Substitutions in a minibinder against 7,8-dihydroneopterin aldolase

The target is 7,8-dihydroneopterin aldolase from Bacteroidota: MGIIKLKNIRTYSYHGCLIEEGKIGSDYSVDLEVKTDLRKSALSDQLEDTVDYVLLNRIVEEEMAIRSQLLEHVAHRIIKRIFDEVASISRITLAVSKLNPPIGGDVEAVTIEMEEYRN

The starting binder is: MTEEQFVKLVEQLLNRAKKGGGGKRGPSRSEMKEILKDFEEKEKRRKLSKKNKRIVKNYIKQIREIL

Every structure and outcome here comes from computer predictions of the binding interface, and none is measured.

Does the binder with R16→M and I35→D retain less affinity than the starting design? Yes, it is predicted to retain far less. In the starting binder, R16 in helix 1 rests on target Y12, and I35 in helix 2 lies against target K23 and I24. The mutant cannot be placed reliably on the target. A charged aspartate beside nonpolar I24 is a plausible cause, though the substitutions are not tested separately. The start remains the running best.

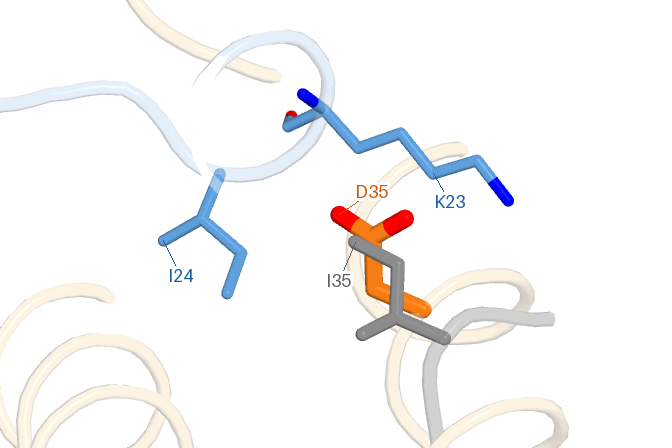
I35→D is shown with the old side chain in gray, the new one in orange, and target K23 and I24 in blue. Here and below, any dashes link polar atoms that lie close in one sampled model; a bond that most other predictions lack is treated as absent in the text.

Is the mutant with K8→V and L9→F at least as good as the running best? No, its predicted binding falls short. In helix 1, valine keeps the lysine's contact with target P102 but loses its hydrogen bond to the target G105 backbone. Phenylalanine touches target E20, I24 and P102 as leucine does, and adds L18 and E21. Binder Q12 switches its hydrogen bonding from target N100 to G25 and S26, suggesting that the ring shifts the helix.

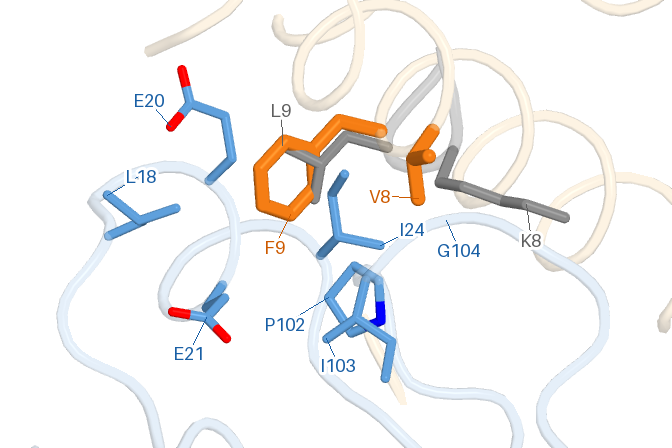
L9→F and K8→V are shown with target L18, E20, E21, I24 and P102.

What is the expected effect of K8→S and L9→W? They are expected to diminish binding. Serine stays on target P102 and bonds to the backbone of G104 instead of G105, while tryptophan adds target E21 to the leucine's contacts. Binder Q12 changes partners as before. With either aromatic residue at position 9, wider contact fails to give a better mutant.

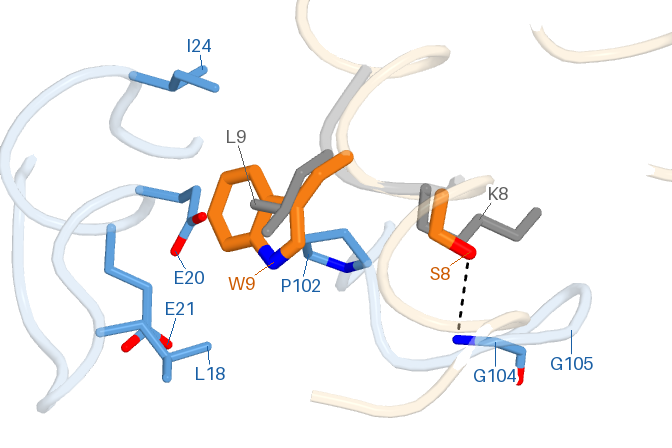
L9→W and K8→S are shown with target E20, E21, I24, P102, G104 and G105.

Does the mutant with K19→L and F39→Y hold less affinity than the running best? No, it is predicted to hold more, and both substitutions are carried forward. Binder K19 in helix 1 only grazes target D27, and leucine makes no lasting contact. In helix 2, tyrosine keeps the phenylalanine's contact with target E20 but leaves I24. The benefit may be indirect, since binder L13 now meets target I24 and binder R16 forms a salt bridge with target D27.

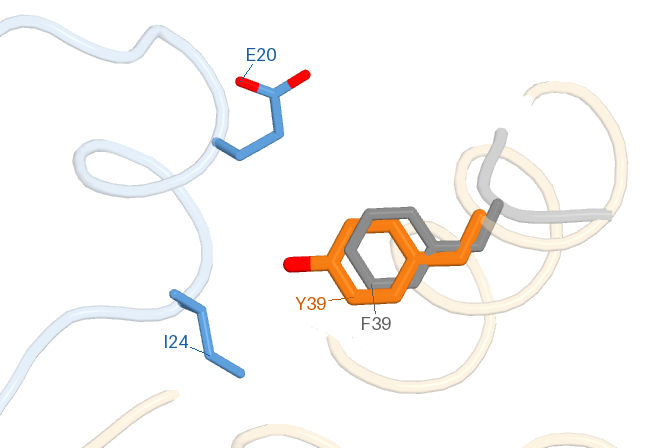
F39→Y is shown with target E20 and I24.

Does the mutant with E3→Q, N15→R and G26→T measure up to the running best? Yes, it roughly matches it in predicted binding, but it is not adopted. Binder position 3 stays off the target, and R15 only brushes target N100. In the binder's loop, threonine settles against target Y12, which glycine scarcely reaches. Binder R25 trades its own contact with Y12 for a backbone hydrogen bond to target Y14, so gains and losses may cancel.

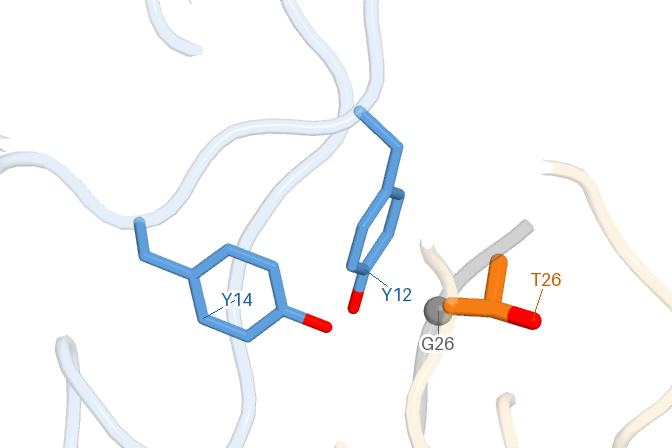
G26→T is shown with target Y12 and Y14.

How are R16→P and R46→M expected to affect binding? They are expected to diminish it greatly. Proline loses the arginine's contact with target Y12 and its salt bridge to D27, and it may also distort helix 1, since it lacks a backbone amide hydrogen. Binder loop position 46 is off the interface either way. A new salt bridge from binder D38 to target K23 does not make up the loss.

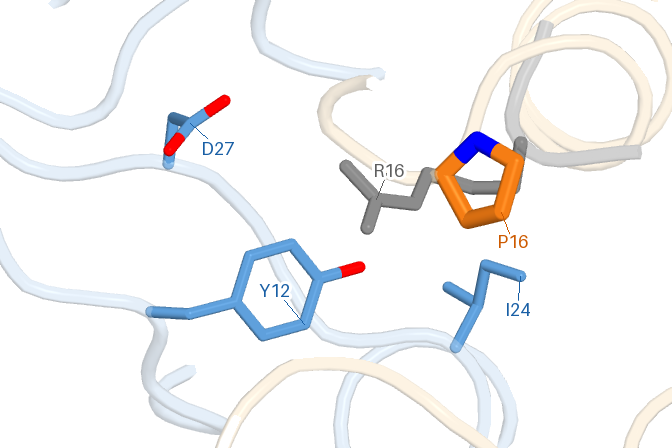
R16→P is shown with target Y12, I24 and D27.

Do E4→P, L9→F and Q12→S leave less affinity than the running best has? Yes, far less is predicted. In the running best, E4 skims target G104, L9 sits against target E20 and P102, and Q12 bonds to the target N100 backbone. The mutant has no dependable bound structure. Proline could disturb helix 1, phenylalanine could crowd the site, and serine may be too short for the glutamine's bond.

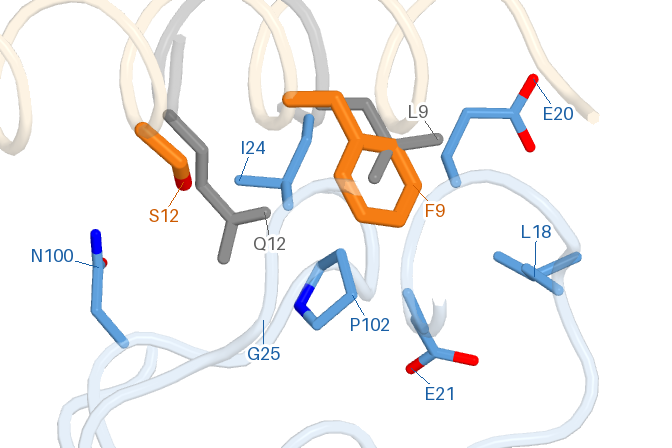
L9→F and Q12→S are shown with target E20, I24, G25, N100 and P102.

Does the mutant with M1→Q, L13→M and K42→E clear the bar set by the running best? No, its predicted binding falls far short, and its position on the target is uncertain. Beforehand, binder M1 lies on target L18 and E20, binder L13 on target I24, and binder K42 forms a salt bridge with target E20. Reversing that charge probably brings repulsion, although the altered nonpolar contacts may also matter.

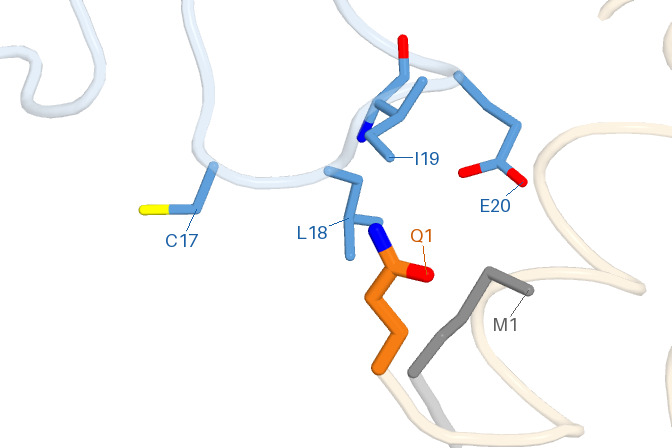
M1→Q is shown with target C17, L18, I19 and E20.

What should R16→W and G26→Y do to binding? They are expected to weaken it sharply. Tryptophan cannot keep the arginine's salt bridge to target D27, and tyrosine replaces a loop glycine that lightly touches target Y12 and Y14. No convincing complex emerges, perhaps because the large rings compete for the space around Y12.

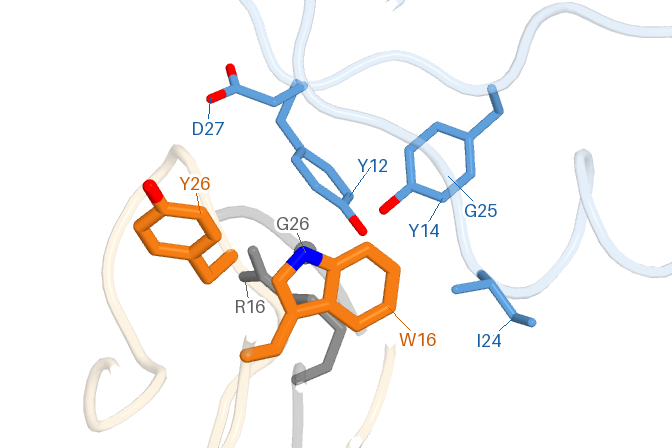
R16→W and G26→Y are shown with target Y12, Y14, I24 and D27.

Does the mutant with L9→E, R16→K and D38→A retain less affinity than the running best? Yes, it is predicted to retain much less, with no trustworthy bound arrangement. Alanine removes the negative charge of binder D38 near target E20, and lysine keeps a positive charge where arginine pairs with target D27. The likeliest culprit is glutamate, which puts an acid where leucine lies against target P102 and the acidic E20.

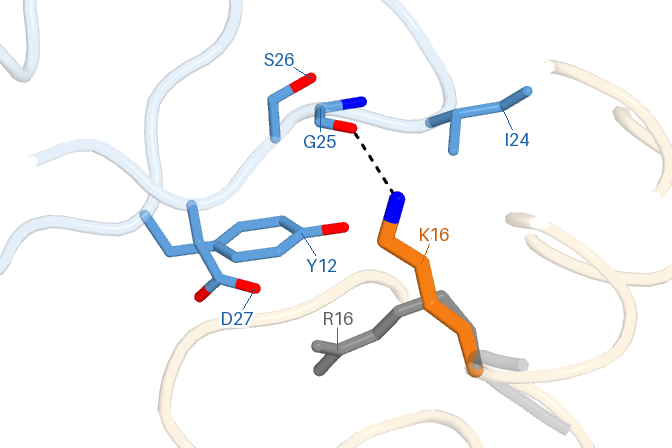
R16→K is shown with target Y12, I24, G25, S26 and D27.

Is the mutant with N15→R, R16→L and G26→T at least as good as the running best? Yes, it surpasses it in predicted binding, and all three substitutions are kept. Leucine gives up the salt bridge to target D27 but lies against both Y12 and I24, a surface suited to a nonpolar side chain. Binder R15 reaches target N100, and binder T26 meets target Y12. Binder Q12 now bonds to target Y12 and touches I24, while the binder R25 backbone bonds to target Y14. Since N15→R and G26→T only tie when combined with E3→Q, leucine probably matters, though it is never tested alone.

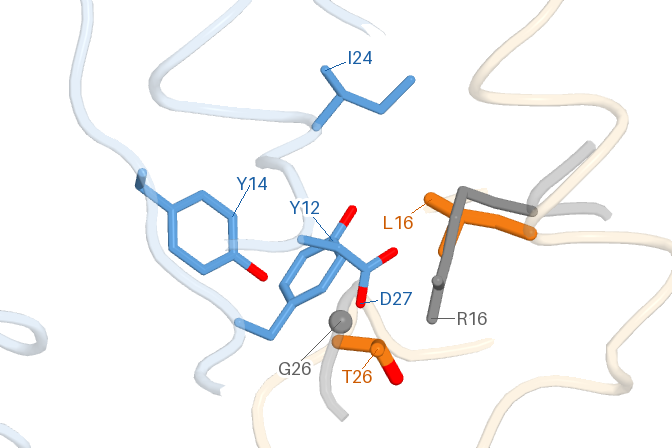
R16→L and G26→T are shown with target Y12, Y14, I24 and D27.

What is the expected effect of R15→V and T26→S? They are expected to reduce binding. Valine loses the arginine's contact with target N100. Serine still touches target Y12, but binder L16 and Q12 both let go of that ring, and Q12 also leaves target I24. The arginine's length or the threonine's methyl group may help hold this cluster together.

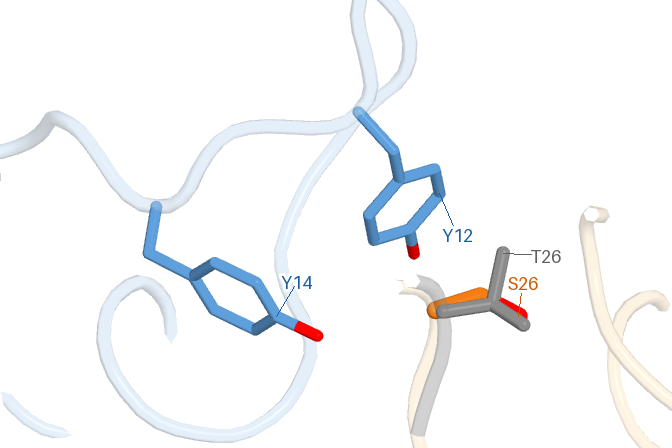
T26→S is shown with target Y12 and Y14.

Do R15→S and L16→W cost affinity relative to the running best? Yes, the predicted loss is large, and the mutant finds no reliable seat. Serine is probably too short to reach target N100 as arginine does, and tryptophan may be too bulky for the leucine's place against target Y12 and I24.

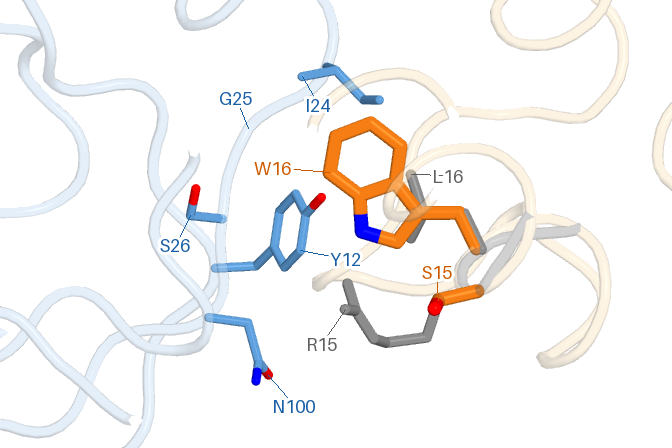
L16→W and R15→S are overlaid on the earlier design's pose, with target Y12, I24 and N100.

Does the mutant with G22→K and R25→K measure up to the running best? Yes, its predicted binding is better, and both substitutions are carried forward. Both lie in the binder's loop. Position 22 has no persistent target contact before or after, and K25 keeps the arginine's backbone hydrogen bond to target Y14. Binder Q5 gains a contact with target P102, but the contacts do not clearly explain the improvement.

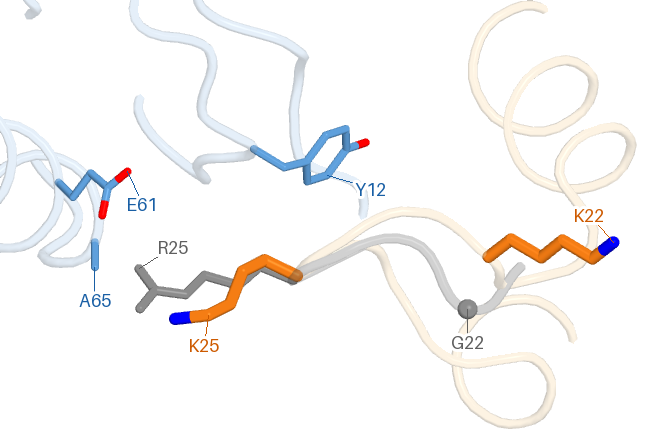
R25→K and G22→K are shown with target Y12, E61 and A65.

How are L16→F and I35→F expected to affect binding? They are expected to diminish it greatly. Binder L16 and I35 both touch target I24, with the leucine also on target Y12 and the isoleucine on target K23. With phenylalanines, the complex cannot be modelled with confidence. Both positions remain nonpolar, so size or shape is the likely problem.

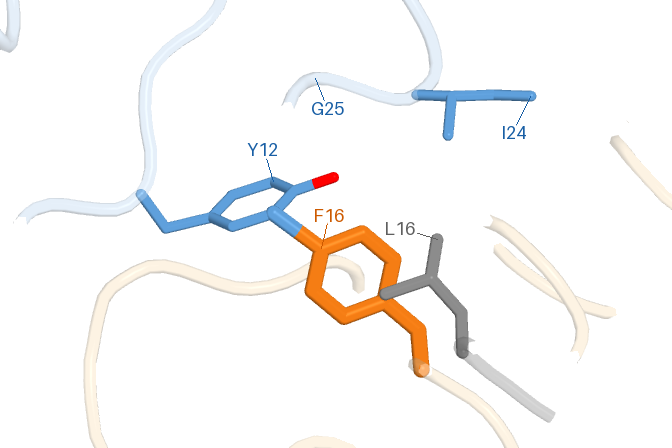
L16→F is shown with target Y12, I24 and G25.

Does the mutant with L16→Q and Y39→F hold less affinity than the running best? Yes, it is predicted to hold far less. Polar glutamine stays on target Y12 but loses I24. Binder Y39 by now rests on target I24, and phenylalanine touches both I24 and E20. Binder L13 also leaves target I24, and binder K42 no longer nestles against target E20. Poorer cover of I24 may be responsible, but so may the missing tyrosine hydroxyl.

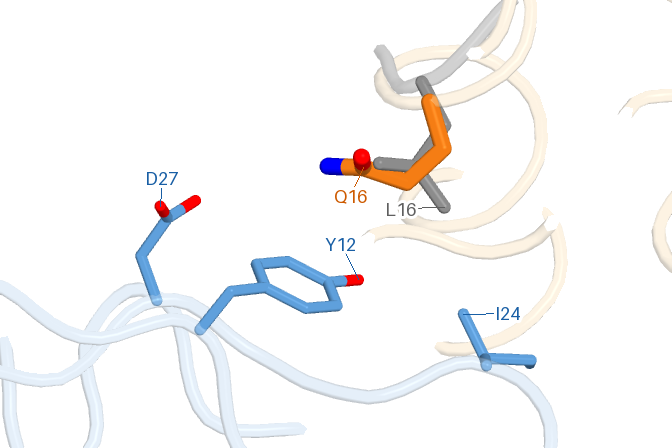
L16→Q is shown with target Y12, I24 and D27.

Does the mutant with R15→M and L16→K clear the bar set by the running best? No, its predicted binding falls far short. Methionine loses the contact with target N100. Lysine stays on target Y12 and restores a salt bridge to D27, but gives up I24. Binder Q12 also loses target Y12 and I24, so the charge pair appears to be poor compensation for that cluster.

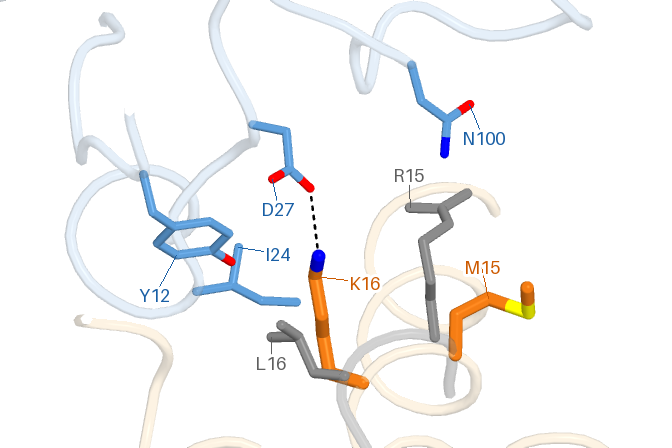
L16→K and R15→M are shown with target Y12, I24, D27 and N100.

What should E4→Q, R15→S and L16→F do to binding? They are expected to weaken it severely, leaving no well-defined complex. Binder E4 only grazes target G104, so its replacement probably matters least. Likelier causes are the loss of the arginine against target N100 and a rigid ring in the leucine's place at target Y12 and I24.

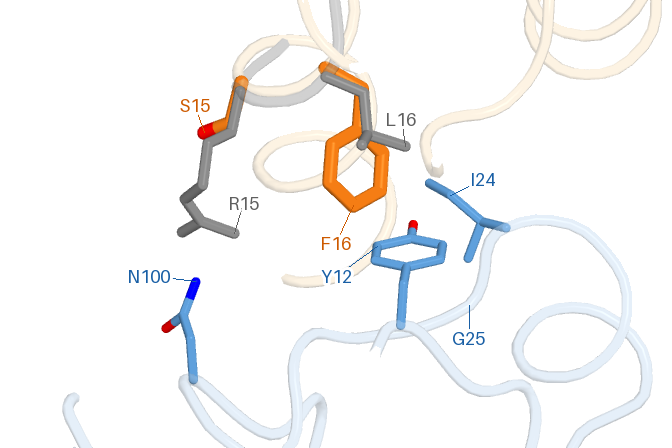
L16→F and R15→S are shown with target Y12, I24, G25 and N100.

The best design overall carries N15→R, R16→L, K19→L, G22→K, R25→K, G26→T and F39→Y. It is predicted to bind far better than the start, with a confidently modelled interface. Its sequence is: MTEEQFVKLVEQLLRLAKLGGKGKKTPSRSEMKEILKDYEEKEKRRKLSKKNKRIVKNYIKQIREIL

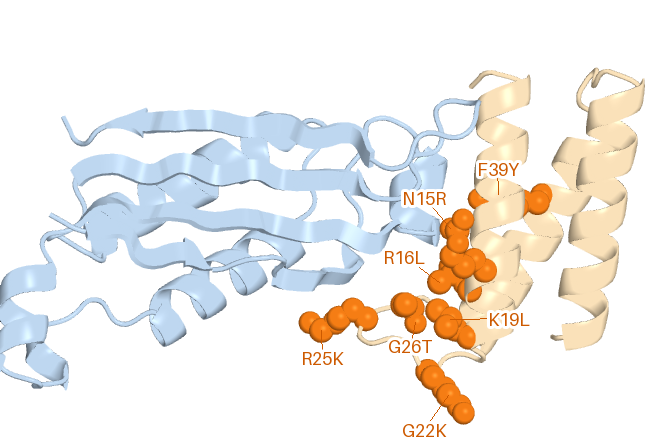
The final complex is shown with the target in pale blue, the binder in pale orange, and side chains that differ from the start as orange spheres.

What does this target want from a binder? The predictions favor close, mostly nonpolar cover of target Y12 and I24. Binder L16 and P27 touch both, L13, I35 and Y39 gather around I24, and T26 rests on Y12. Binder Q12 and the backbone at position 25 add hydrogen bonds to target Y12 and Y14, respectively. Along target N100 to G105, the favored binder has long side chains in K8 and R15. Near target E20, it has nonpolar M1 and L9 and a positive charge at K42.

The predictions disfavor mutants with aromatic rings at binder positions 9, 16 or 35, acids at 9, 35 or 42, or shorter replacements for K8 and R15. Mutants with proline, glutamine or lysine at 16 also fare poorly, and the best designs have leucine there even at the price of a salt bridge. Because the substitutions come in groups, each preference at a single position remains an inference.